# Sequence changes in an antibody Fv against an archaeal winged helix-turn-helix domain

## The target and its site

The target was an ArnR1-like winged helix-turn-helix domain-containing protein from unclassified Candidatus Bathyarchaeota, and the sequence used may be one domain of it. Folds of this family commonly bind DNA.

Target sequence: MIEEKDPINSAVLVSKRSRLEIYLDVLQAIANGTSKATRIMYSANLSWKPLKETLTFLTEKGLIEVKKSRKSKRYYITPKGLRVLEYFKKLQEKIFSSS

The binder was an antibody Fv, a paired VH and VL.

Starting binder: VH: EVQLVESGGGLIQPGGSLRLSCAASGLTLSKHPMSWVRQAPGKGLEWVSVILKGGKTNYADSVKGRFTISRDNSKNTLYLQMNSLRAEDTAVYYCARPLDADNSWGQGTLVTVSS VL: DIQMTQSPSSLSASVGDRVTITCQASQDIDDDLNWYQQKPGKAPKLLIYDADDLKTGVPSRFSGSGSGTDFTFTISSLQPEDIATYYCQQIYSRSPTFGQGTRLEIK

Structure prediction before any mutation:
Amino acid sequence: MIEEKDPINSAVLVSKRSRLEIYLDVLQAIANGTSKATRIMYSANLSWKPLKETLTFLTEKGLIEVKKSRKSKRYYITPKGLRVLEYFKKLQEKIFSSS
Amino acid sequence: EVQLVESGGGLIQPGGSLRLSCAASGLTLSKHPMSWVRQAPGKGLEWVSVILKGGKTNYADSVKGRFTISRDNSKNTLYLQMNSLRAEDTAVYYCARPLDADNSWGQGTLVTVSS
Amino acid sequence: DIQMTQSPSSLSASVGDRVTITCQASQDIDDDLNWYQQKPGKAPKLLIYDADDLKTGVPSRFSGSGSGTDFTFTISSLQPEDIATYYCQQIYSRSPTFGQGTRLEIK
């Protein structure tokens, strides 16, 4: 059973996501072509602090890579990151498919 | 071709309520962050509200607690519910897709708050 | 909220002049800055995003530069059709605020 980590949500009215769901949402946004941190923030429905923590984690695990492009950091999905997304999509299909 | 069409503007007395609509075609609203921007007559652009792709919202301090941004994905329509209207809310209201090369704006709808 | 301060508030220039408008953010916004052109009675039109990226179809006489807090918008050779009000906007935060605008007139 996953415990709710924060019984008092932020001032933004959004449903609470697990840490894993946040990682996958960020990873999916990057896989879809979103490369700037602020755009990932808008796409993954995050504030700056959890976004930065997630980007650091995904980079350290080799699921994304960072490159400096012009005047900003850009984030790109790696082959490992694509594989992780594929595995979670397959898991979701198995859970929700009919027997 | 992306088109954003605002409607629902008009003349309203102070303290009144009004709901603006922004009908979208050529894009799926739920896949994009969206914003409302207003411009008082003869004045500059003022950001009002944003709704993120995942539904998180934010508001300018001047409208917080009075205005609510929302969307109906089945109608592909963005809304701005405006309550407790004040004379200083008089403006042309635009809906916009605010990011990057995909930036697009509607034509605006005029809201006049006057006694 | 991040405050955006444009300079100047208005200016007059002759056709062919180089025109420069500046925008200063109250905090570091990376390169998350848009420049808009607005003609009377019309919606704003995006010219430049990411501080220096020209939107497709925008004439090359328009350019932008800067990052962090200080940004510059330039028209290399002013044309009669460039009469408009110009706005910067930051999209770094979830409160994407505008500068107060710069009205550009032809002498």

Binder residues carry the prefix H: or L: for the heavy or light chain; residues without a prefix belong to the target. Numbering runs sequentially along each chain. Structures and outcomes alike were computed: every change in binding described here is a prediction, and none was measured.

The starting antibody sat on two kinds of surface. Its heavy chain covered Tyr42, Ser43 and Asn45, with H:Pro33, H:Leu52 and H:Leu99 against the Tyr42 ring. Its light chain set a group of aspartates against the basic residues Lys36, Arg39, Arg70 and Lys71, while CDR-L3 reached Thr38 and Trp48. Each variant below was built on the incumbent, the best design at that point.

## The Tyr42 and Asn45 surface

The first variant combined four mutations. H:Gly54Asp, in CDR-H2, replaced a glycine whose backbone hydrogen-bonded to Asn45. H:Leu99Gln and H:Asp100Leu, in CDR-H3, replaced a leucine packed on Arg39 and Tyr42 and an aspartate in a salt bridge with Arg39. L:Tyr92Trp, in CDR-L3, replaced a tyrosine packed on Thr38 and Trp48. The variant was predicted to bind far more weakly, and the starting design remained the incumbent. The model gave no trustworthy placement, so the new contacts are unknown. Loss of the negative charge facing Arg39 may have contributed, but the four effects cannot be separated.

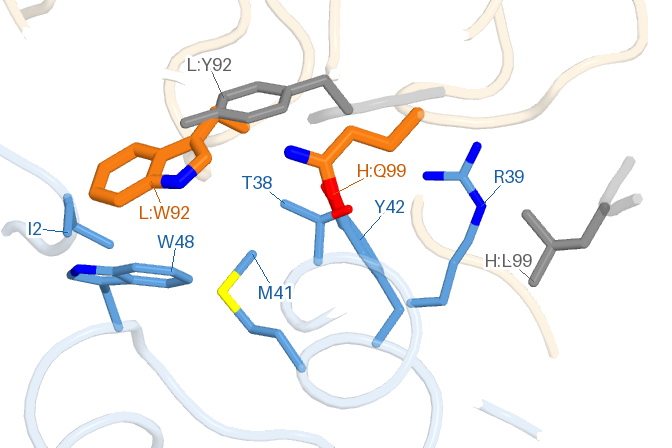
Close-up of L:Tyr92Trp and H:Leu99Gln near target residues Arg39, Tyr42 and Trp48, with old side chains gray, new ones orange and target residues blue. Dashes in these pictures mark polar contacts in a single prediction; the text goes by what most predictions agree on, which may be fewer bonds.

The next variant carried H:Lys56Tyr alone. H:Lys56, in CDR-H2, packed on Asn45 and hydrogen-bonded to it through its backbone. The mutation was predicted to be neutral, and the incumbent stayed. H:Tyr56 still packed on Asn45 but lost the backbone bond; retained packing may have offset that loss.

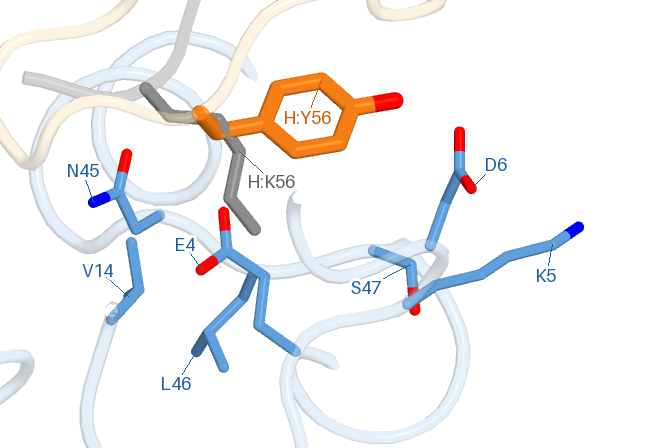
Close-up of H:Lys56Tyr with target residues including Lys5, Asn45 and Leu46.

L:Pro96Gln then changed a CDR-L3 proline that made only marginal contact with Tyr42. Predicted affinity rose, and the variant became the incumbent. L:Gln96 hydrogen-bonded to Tyr42, and the backbone of neighboring L:Ile91 gained a bond to the same residue. Some packing by H:Lys53, L:Asp50 and L:Ile91 disappeared. The likely reason for the gain is that glutamine brought a polar side chain able to hydrogen-bond, which proline lacks.

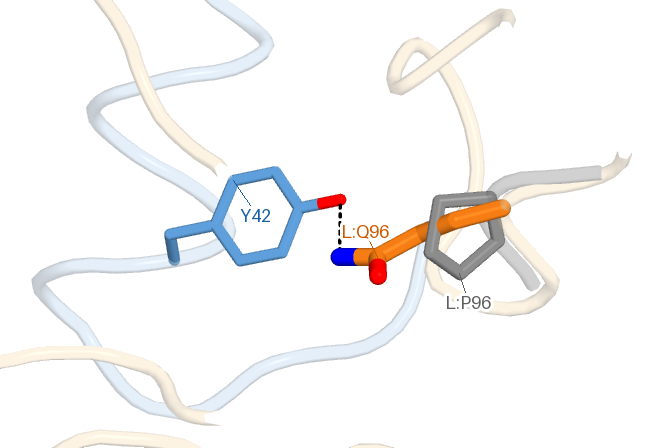
Close-up of L:Pro96Gln at target residue Tyr42, with the old binder laid onto the new pose.

On this new background H:Lys56Tyr was tried again. The lysine now packed on Leu46 as well as Asn45 and kept its backbone bond to Asn45. Once more the score barely moved, and the incumbent was retained. The binding pose shifted somewhat, leaving H:Tyr56 packed on Asn45 alone. As before, the aromatic ring seems to have been an adequate substitute for the lysine, without a predicted advantage.

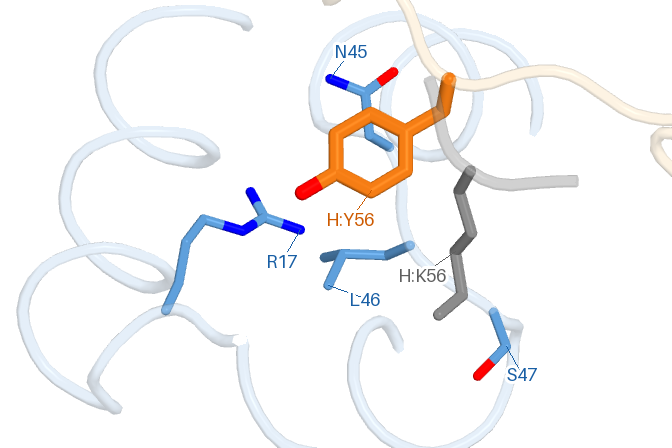
Close-up of H:Lys56Tyr in the L:Gln96 background, with target residues Arg17, Asn45, Leu46 and Ser47.

## The basic patch and CDR-L3

L:Asp52Ser tested one of the CDR-L2 acids. L:Asp52 formed salt bridges with Arg70 and Lys71 and packed on Lys71. Its replacement was expected neither to help nor to hurt, so the incumbent did not change. L:Ser52 kept a hydrogen bond to Lys71 in place of the charged pairs. Nearby aspartates probably supplied enough negative charge to cover the loss.

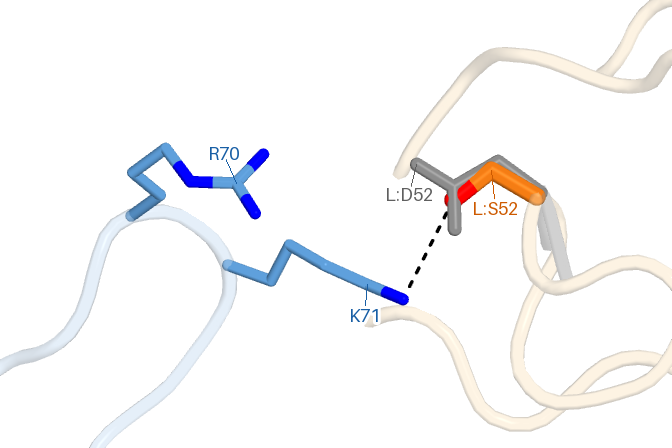
Close-up of L:Asp52Ser beside target residues Arg70 and Lys71.

L:Ile91Met changed a CDR-L3 residue whose listed contact was a backbone hydrogen bond to Tyr42. This variant was inferior by the score and was set aside. L:Met91 made the same backbone bond, so the contacts do not account for the drop. The longer, more flexible methionine side chain may simply have been harder to accommodate.

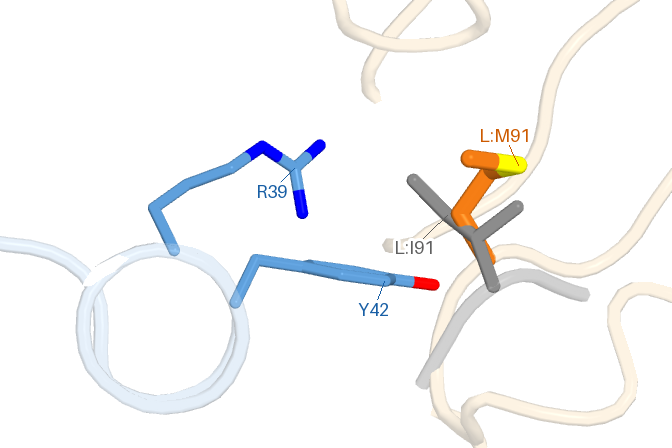
Close-up of L:Ile91Met near target residues Arg39 and Tyr42.

Another four-mutation variant joined H:Gly54Gln, H:Leu99Tyr, L:Asp31Thr and L:Tyr92Phe. In the incumbent, the H:Gly54 backbone bonded to Asn45 and H:Leu99 packed on Tyr42. L:Asp31, in CDR-L1, formed salt bridges with Lys36 and Lys71 and packed on Lys71, while L:Tyr92 packed on Trp48 and bonded to it through its backbone. The combination was predicted to be strongly deleterious, leaving the incumbent in place. No reliable placement was obtained, so its contacts cannot be described. Removing the L:Asp31 charge opposite two lysines is one plausible cause, though no single mutation can be blamed.

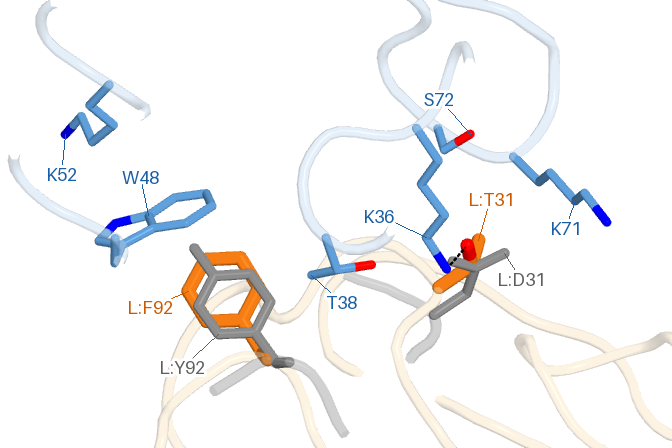
Close-up of L:Tyr92Phe and L:Asp31Thr with target residues including Lys36, Thr38, Trp48 and Lys71.

## The CDR-H2 tip and the far side of CDR-L3

H:Gly54Leu and L:Tyr92His were introduced together. H:Gly54 still offered only its backbone bond to Asn45; L:Tyr92 still packed on Trp48 and bonded to it through its backbone. The pair was predicted to bind more tightly and became the incumbent. H:Leu54 packed on Asp25, Ala44 and Asn45 while keeping the backbone bond, and L:His92 preserved both contacts of the tyrosine. H:Lys53 also regained packing on Ser43 and formed a backbone-to-backbone bond with Tyr42. The added nonpolar side chain at H:54 probably helped by filling space that glycine left empty, but the two mutations were not tested apart.

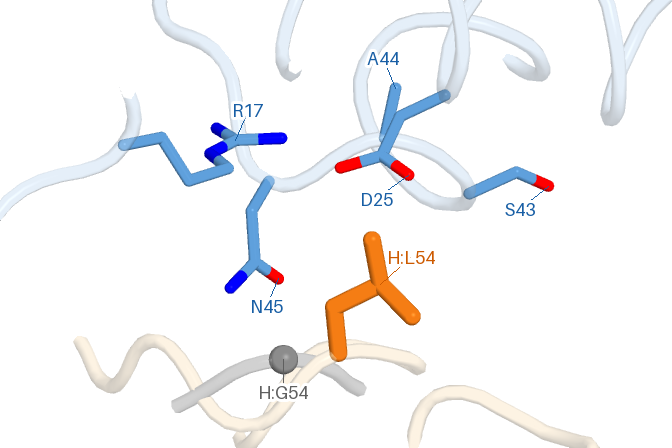
Close-up of H:Gly54Leu with target residues including Asp25, Ser43, Ala44 and Asn45.

The following variant paired H:Lys53Gln with L:Arg94Phe. H:Lys53 held the Ser43 and Tyr42 contacts just described, and L:Arg94, in CDR-L3, packed on Ser47. The score was essentially unchanged, and the incumbent was kept. H:Gln53 reproduced the lysine's contacts. L:Phe94 moved onto Met41, Tyr42 and Leu46, while H:Gly55 lost a backbone bond to Asn45. The new nonpolar packing was perhaps balanced by that loss.

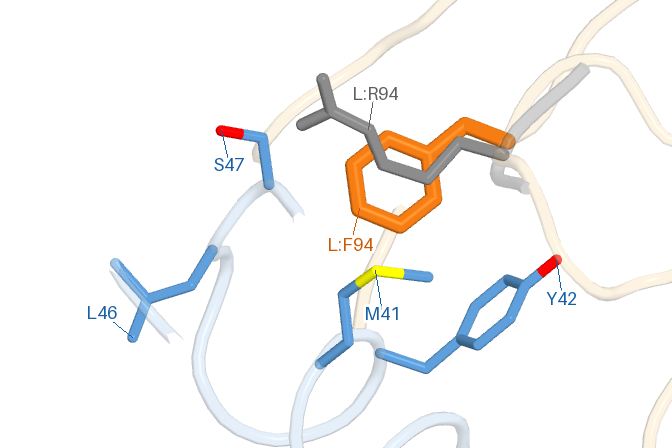
Close-up of L:Arg94Phe, from the variant with H:Lys53Gln, near target residues Met41, Tyr42, Leu46 and Ser47.

L:Arg94Phe was then examined by itself, again replacing the arginine packed on Ser47. It too was predicted to be neutral and was not carried forward. The phenylalanine again packed on Met41, Tyr42 and Leu46, but H:Lys53 lost its contacts with Tyr42 and Ser43, and H:Gly55 its bond to Asn45. A nonpolar ring suits this nonpolar surface, yet its benefit may have been spent on losses elsewhere.

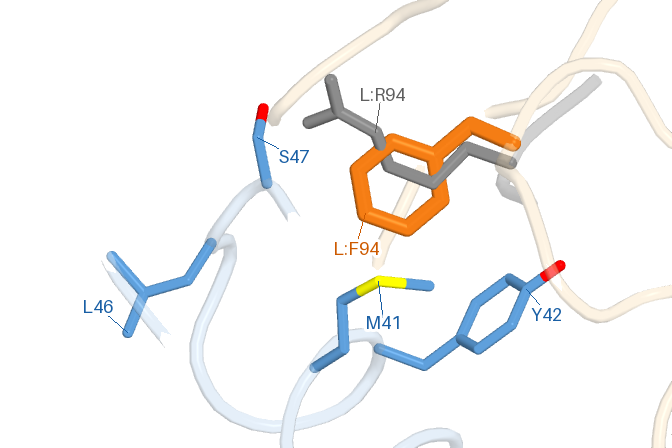
Close-up of L:Arg94Phe alone, near target residues Met41, Tyr42, Leu46 and Ser47.

Next, L:Arg94Phe was combined with H:Lys53Glu, H:Lys56Tyr and H:Asn58His. In the incumbent, H:Lys53 touched Tyr42 and Ser43, H:Lys56 packed on and backbone-bonded to Asn45, H:Asn58 had no lasting contact, and L:Arg94 packed on Ser47. The combination was superior by the score and became the incumbent.

The pose shifted. H:Glu53 hydrogen-bonded to Ser43 and packed on it, H:Tyr56 spread over Glu3, Lys5, Arg17 and Asn45, and H:His58 hydrogen-bonded to Asn45. L:Phe94 covered Met41, Tyr42, Asn45 and Leu46, and L:His92 added a hydrogen bond to Trp48. In exchange, H:Leu54 and H:Gly55 gave up contacts with Asn45. The broader aromatic packing and new polar contacts probably outweighed those losses. L:Arg94Phe alone had been neutral, as had H:Lys56Tyr on earlier backgrounds, so the gain may lie in the other mutations or in the combination.

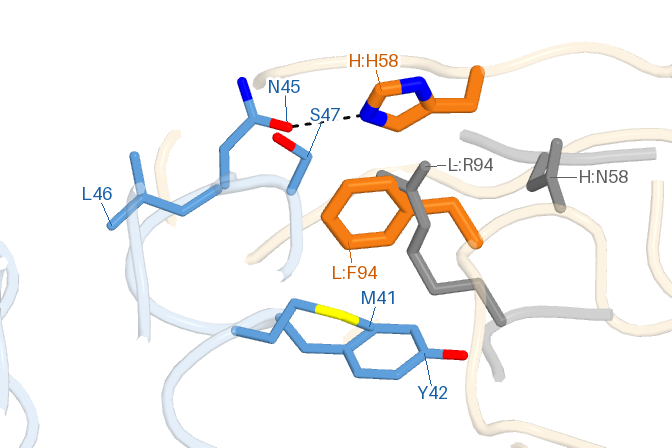
Close-up of L:Arg94Phe and H:Asn58His with target residues Met41, Tyr42, Asn45, Leu46 and Ser47.

## CDR-H2 and the light-chain acids together

H:His58Leu and L:Asp53Gln came next. H:His58 supplied the hydrogen bond to Asn45, and L:Asp53, in CDR-L2, formed salt bridges with Arg70 and Lys71. Predicted affinity fell, and the incumbent stood. H:Leu58 had no lasting contact, L:Gln53 only packed on Arg70, and a shift in pose cost L:Asp31, L:Asp50 and L:Asp52 contacts with Lys71. Neither replacement could restore what was lost: leucine has no polar side-chain group, and glutamine has no charge. Their shares remain unresolved.

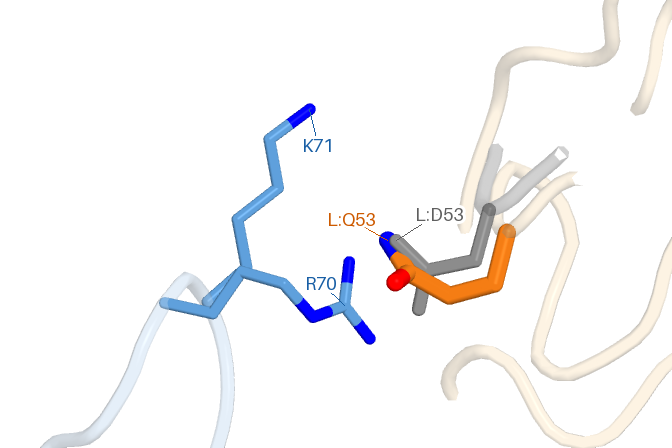
Close-up of L:Asp53Gln beside target residues Arg70 and Lys71.

A double light-chain variant carried L:Asp32Leu and L:Asp52Pro. L:Asp32, in CDR-L1, formed salt bridges with Lys36 and Arg39 and also hydrogen-bonded to and packed on Thr38; L:Asp52 paired with Arg70 and Lys71. The variant was expected to hurt binding and did not replace the incumbent. L:Leu32 packed on Thr38 and Trp48, and L:Pro52 hardly met Lys71. L:Asp31 lost its salt bridges too, although H:Asp102 gained one with Arg39. Nonpolar packing probably did not repay the lost charge pairing, with the two mutations again inseparable.

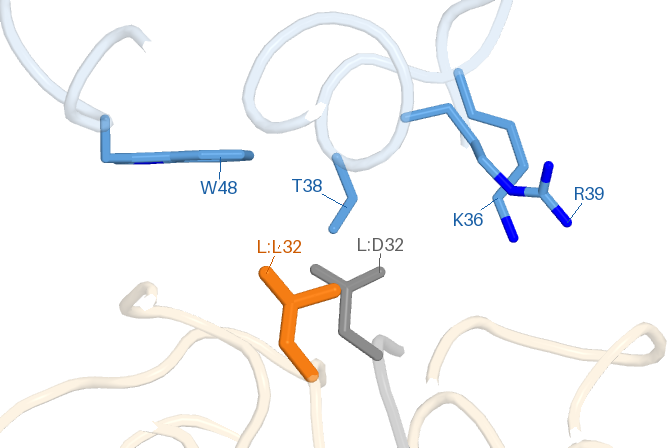
Close-up of L:Asp32Leu with target residues Lys36, Thr38, Arg39 and Trp48.

H:Leu54Ser was joined to L:Asp32Tyr. H:Leu54 now packed on Asp25 and Ala44, while L:Asp32 held the Lys36, Thr38 and Arg39 contacts described above. The result was a large predicted loss, and the incumbent remained. H:Ser54 only grazed Ser43 and Asn45, and L:Tyr32 packed on Thr38 and Trp48. In the shifted pose, H:Asp100 reached Lys36 and H:Asp102 reached Arg39, but other contacts fell away, including the salt bridge between L:Asp31 and Lys36. Losing a nonpolar side chain and a negative charge together is a reasonable explanation, without showing which mattered more.

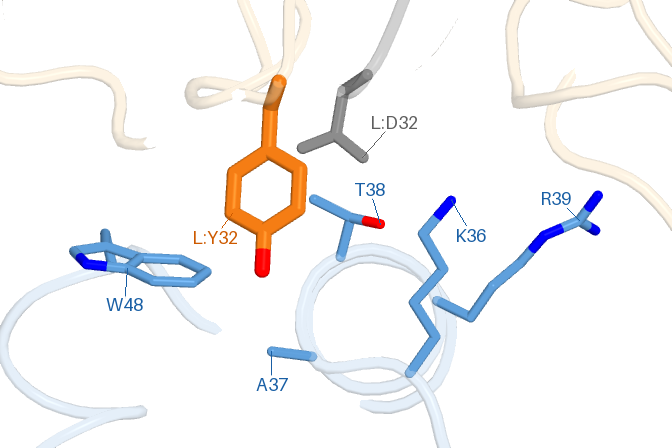
Close-up of L:Asp32Tyr with target residues including Lys36, Thr38, Arg39 and Trp48.

H:Leu54Gly and H:Tyr56Lys returned two CDR-H2 positions to their starting residues. H:Leu54 packed on Asp25 and Ala44, and H:Tyr56 on Glu3, Lys5, Arg17 and Asn45. This variant was predicted to bind more weakly, so both incumbent residues were kept. H:Gly54 had no lasting contact, H:Lys56 packed only on Asn45, and H:Glu53 lost its packing on Ser43 as the pose moved. Reduced side-chain packing is the likely cause, though the two contributions were not separated.

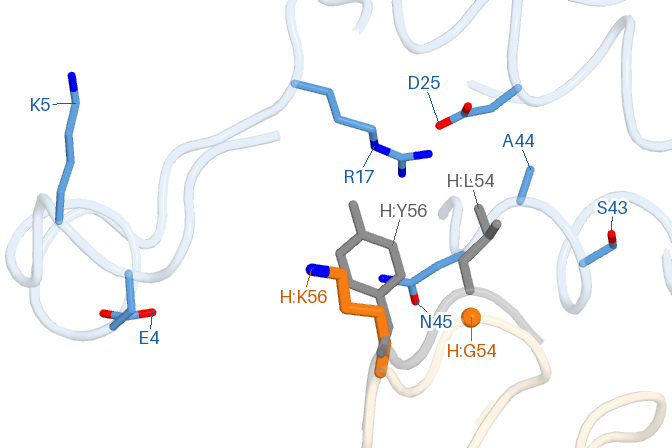
Close-up of H:Tyr56Lys and H:Leu54Gly with target residues including Arg17, Asp25, Ala44 and Asn45.

## The interface margin, CDR-L3 and the acidic cluster

H:Met34Ile, in CDR-H1, and L:Asp30Ser, in CDR-L1, affected residues with little role at the interface: H:Met34 had no lasting contact, and L:Asp30 came only slightly near Trp48. Together they were predicted to be neutral, and the incumbent was unchanged. Neither new residue made a lasting contact, in keeping with how little was there to lose.

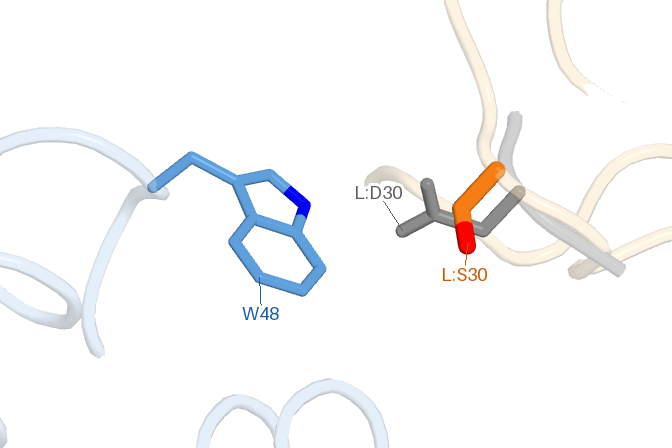
Close-up of L:Asp30Ser near target residue Trp48.

L:Ile91Val revisited the CDR-L3 position whose backbone bonded to Tyr42. The score stayed level, and the incumbent was retained. L:Val91 kept the backbone bond. Valine is close to isoleucine in size and shape, which may explain why it was tolerated better than methionine had been.

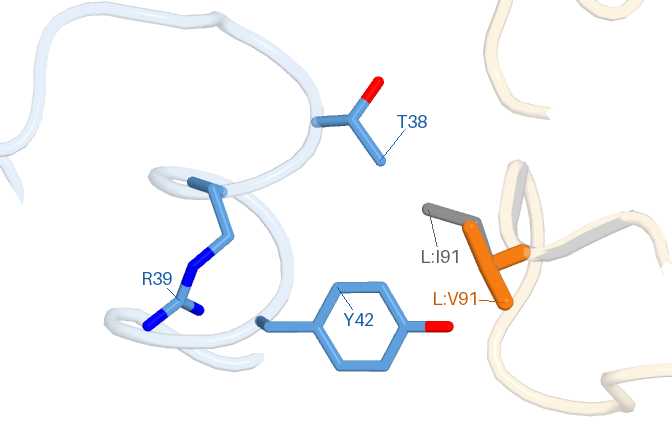
Close-up of L:Ile91Val with target residues Thr38, Arg39 and Tyr42.

Another variant brought together H:Gly55Tyr, L:Asp31Phe, L:Asp50Ala and L:Asp53Phe. H:Gly55 made a backbone-to-backbone bond with Asp6. L:Asp31 formed salt bridges with Lys36 and Lys71, L:Asp50 with Lys36 and Arg39, and L:Asp53 with Arg70 and Lys71. The variant was predicted to bind far more weakly, and the incumbent stayed. L:Phe31 still packed on Lys71, but the other three new residues had no lasting contact, and L:Asp32 lost its salt bridges as the pose shifted. Removing three negative charges from a basic surface probably accounts for much of the drop, although H:Gly55Tyr may have added to it.

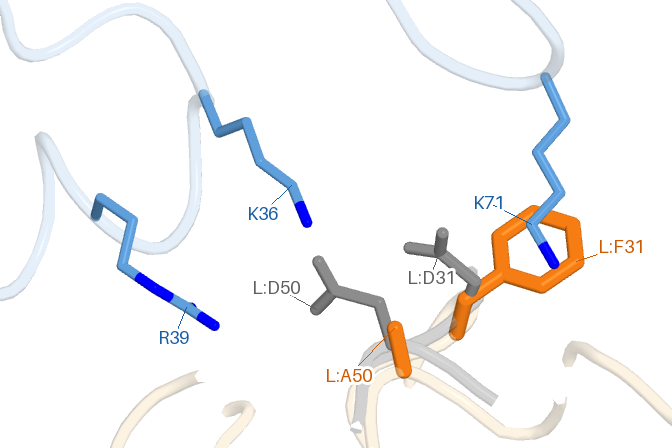
Close-up of L:Asp50Ala and L:Asp31Phe with target residues Lys36, Arg39 and Lys71.

## The final design

The final design was the variant that introduced H:Lys53Glu, H:Lys56Tyr, H:Asn58His and L:Arg94Phe on top of H:Gly54Leu, L:Tyr92His and L:Pro96Gln. It was far superior to the starting antibody by the score, and its modelled interface was confident.

Final binder: VH: EVQLVESGGGLIQPGGSLRLSCAASGLTLSKHPMSWVRQAPGKGLEWVSVILELGYTHYADSVKGRFTISRDNSKNTLYLQMNSLRAEDTAVYYCARPLDADNSWGQGTLVTVSS VL: DIQMTQSPSSLSASVGDRVTITCQASQDIDDDLNWYQQKPGKAPKLLIYDADDLKTGVPSRFSGSGSGTDFTFTISSLQPEDIATYYCQQIHSFSQTFGQGTRLEIK

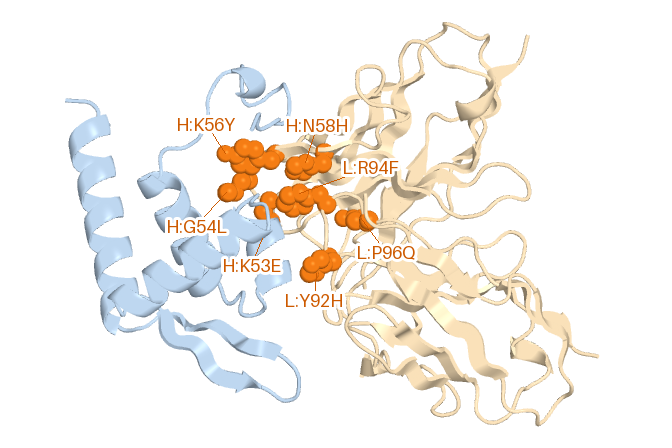
The whole final complex, with the target pale blue, the binder pale orange and the side chains that differ from the start shown as orange spheres.

## What this target wants from a binder

The predictions favor negative charge from the light chain against Lys36, Arg39, Arg70 and Lys71. Every variant that replaced L:Asp31, L:Asp32, L:Asp50 or L:Asp53 scored worse, though always with other mutations present. L:Asp52 looked more forgiving, since serine was neutral there. Uncharged replacements across several of these positions are best avoided.

Around Tyr42, they favor L:Gln96, whose benefit was seen in isolation. At L:91, isoleucine or valine was preferable to methionine. L:Phe94 suited the nonpolar surface of Met41, Tyr42 and Leu46, but gave no gain alone. L:His92 served well against Trp48, without having been tested separately. H:Leu99 and H:Asp100 are sensible to keep near Arg39 and Tyr42, since their replacements appeared only in poorly scoring combinations.

For CDR-H2, the predictions favor a nonpolar side chain at H:54, where leucine packed on Asp25 and Ala44; aspartate, glutamine, serine and glycine there all featured in losing combinations. Glutamate at H:53, tyrosine at H:56 and histidine at H:58 worked as a group, with individual credit unsettled. H:Gly55 is best left small, as its backbone met Asp6 and its one replacement, tyrosine, came in a losing combination. H:Met34 and L:Asp30 appeared to matter little.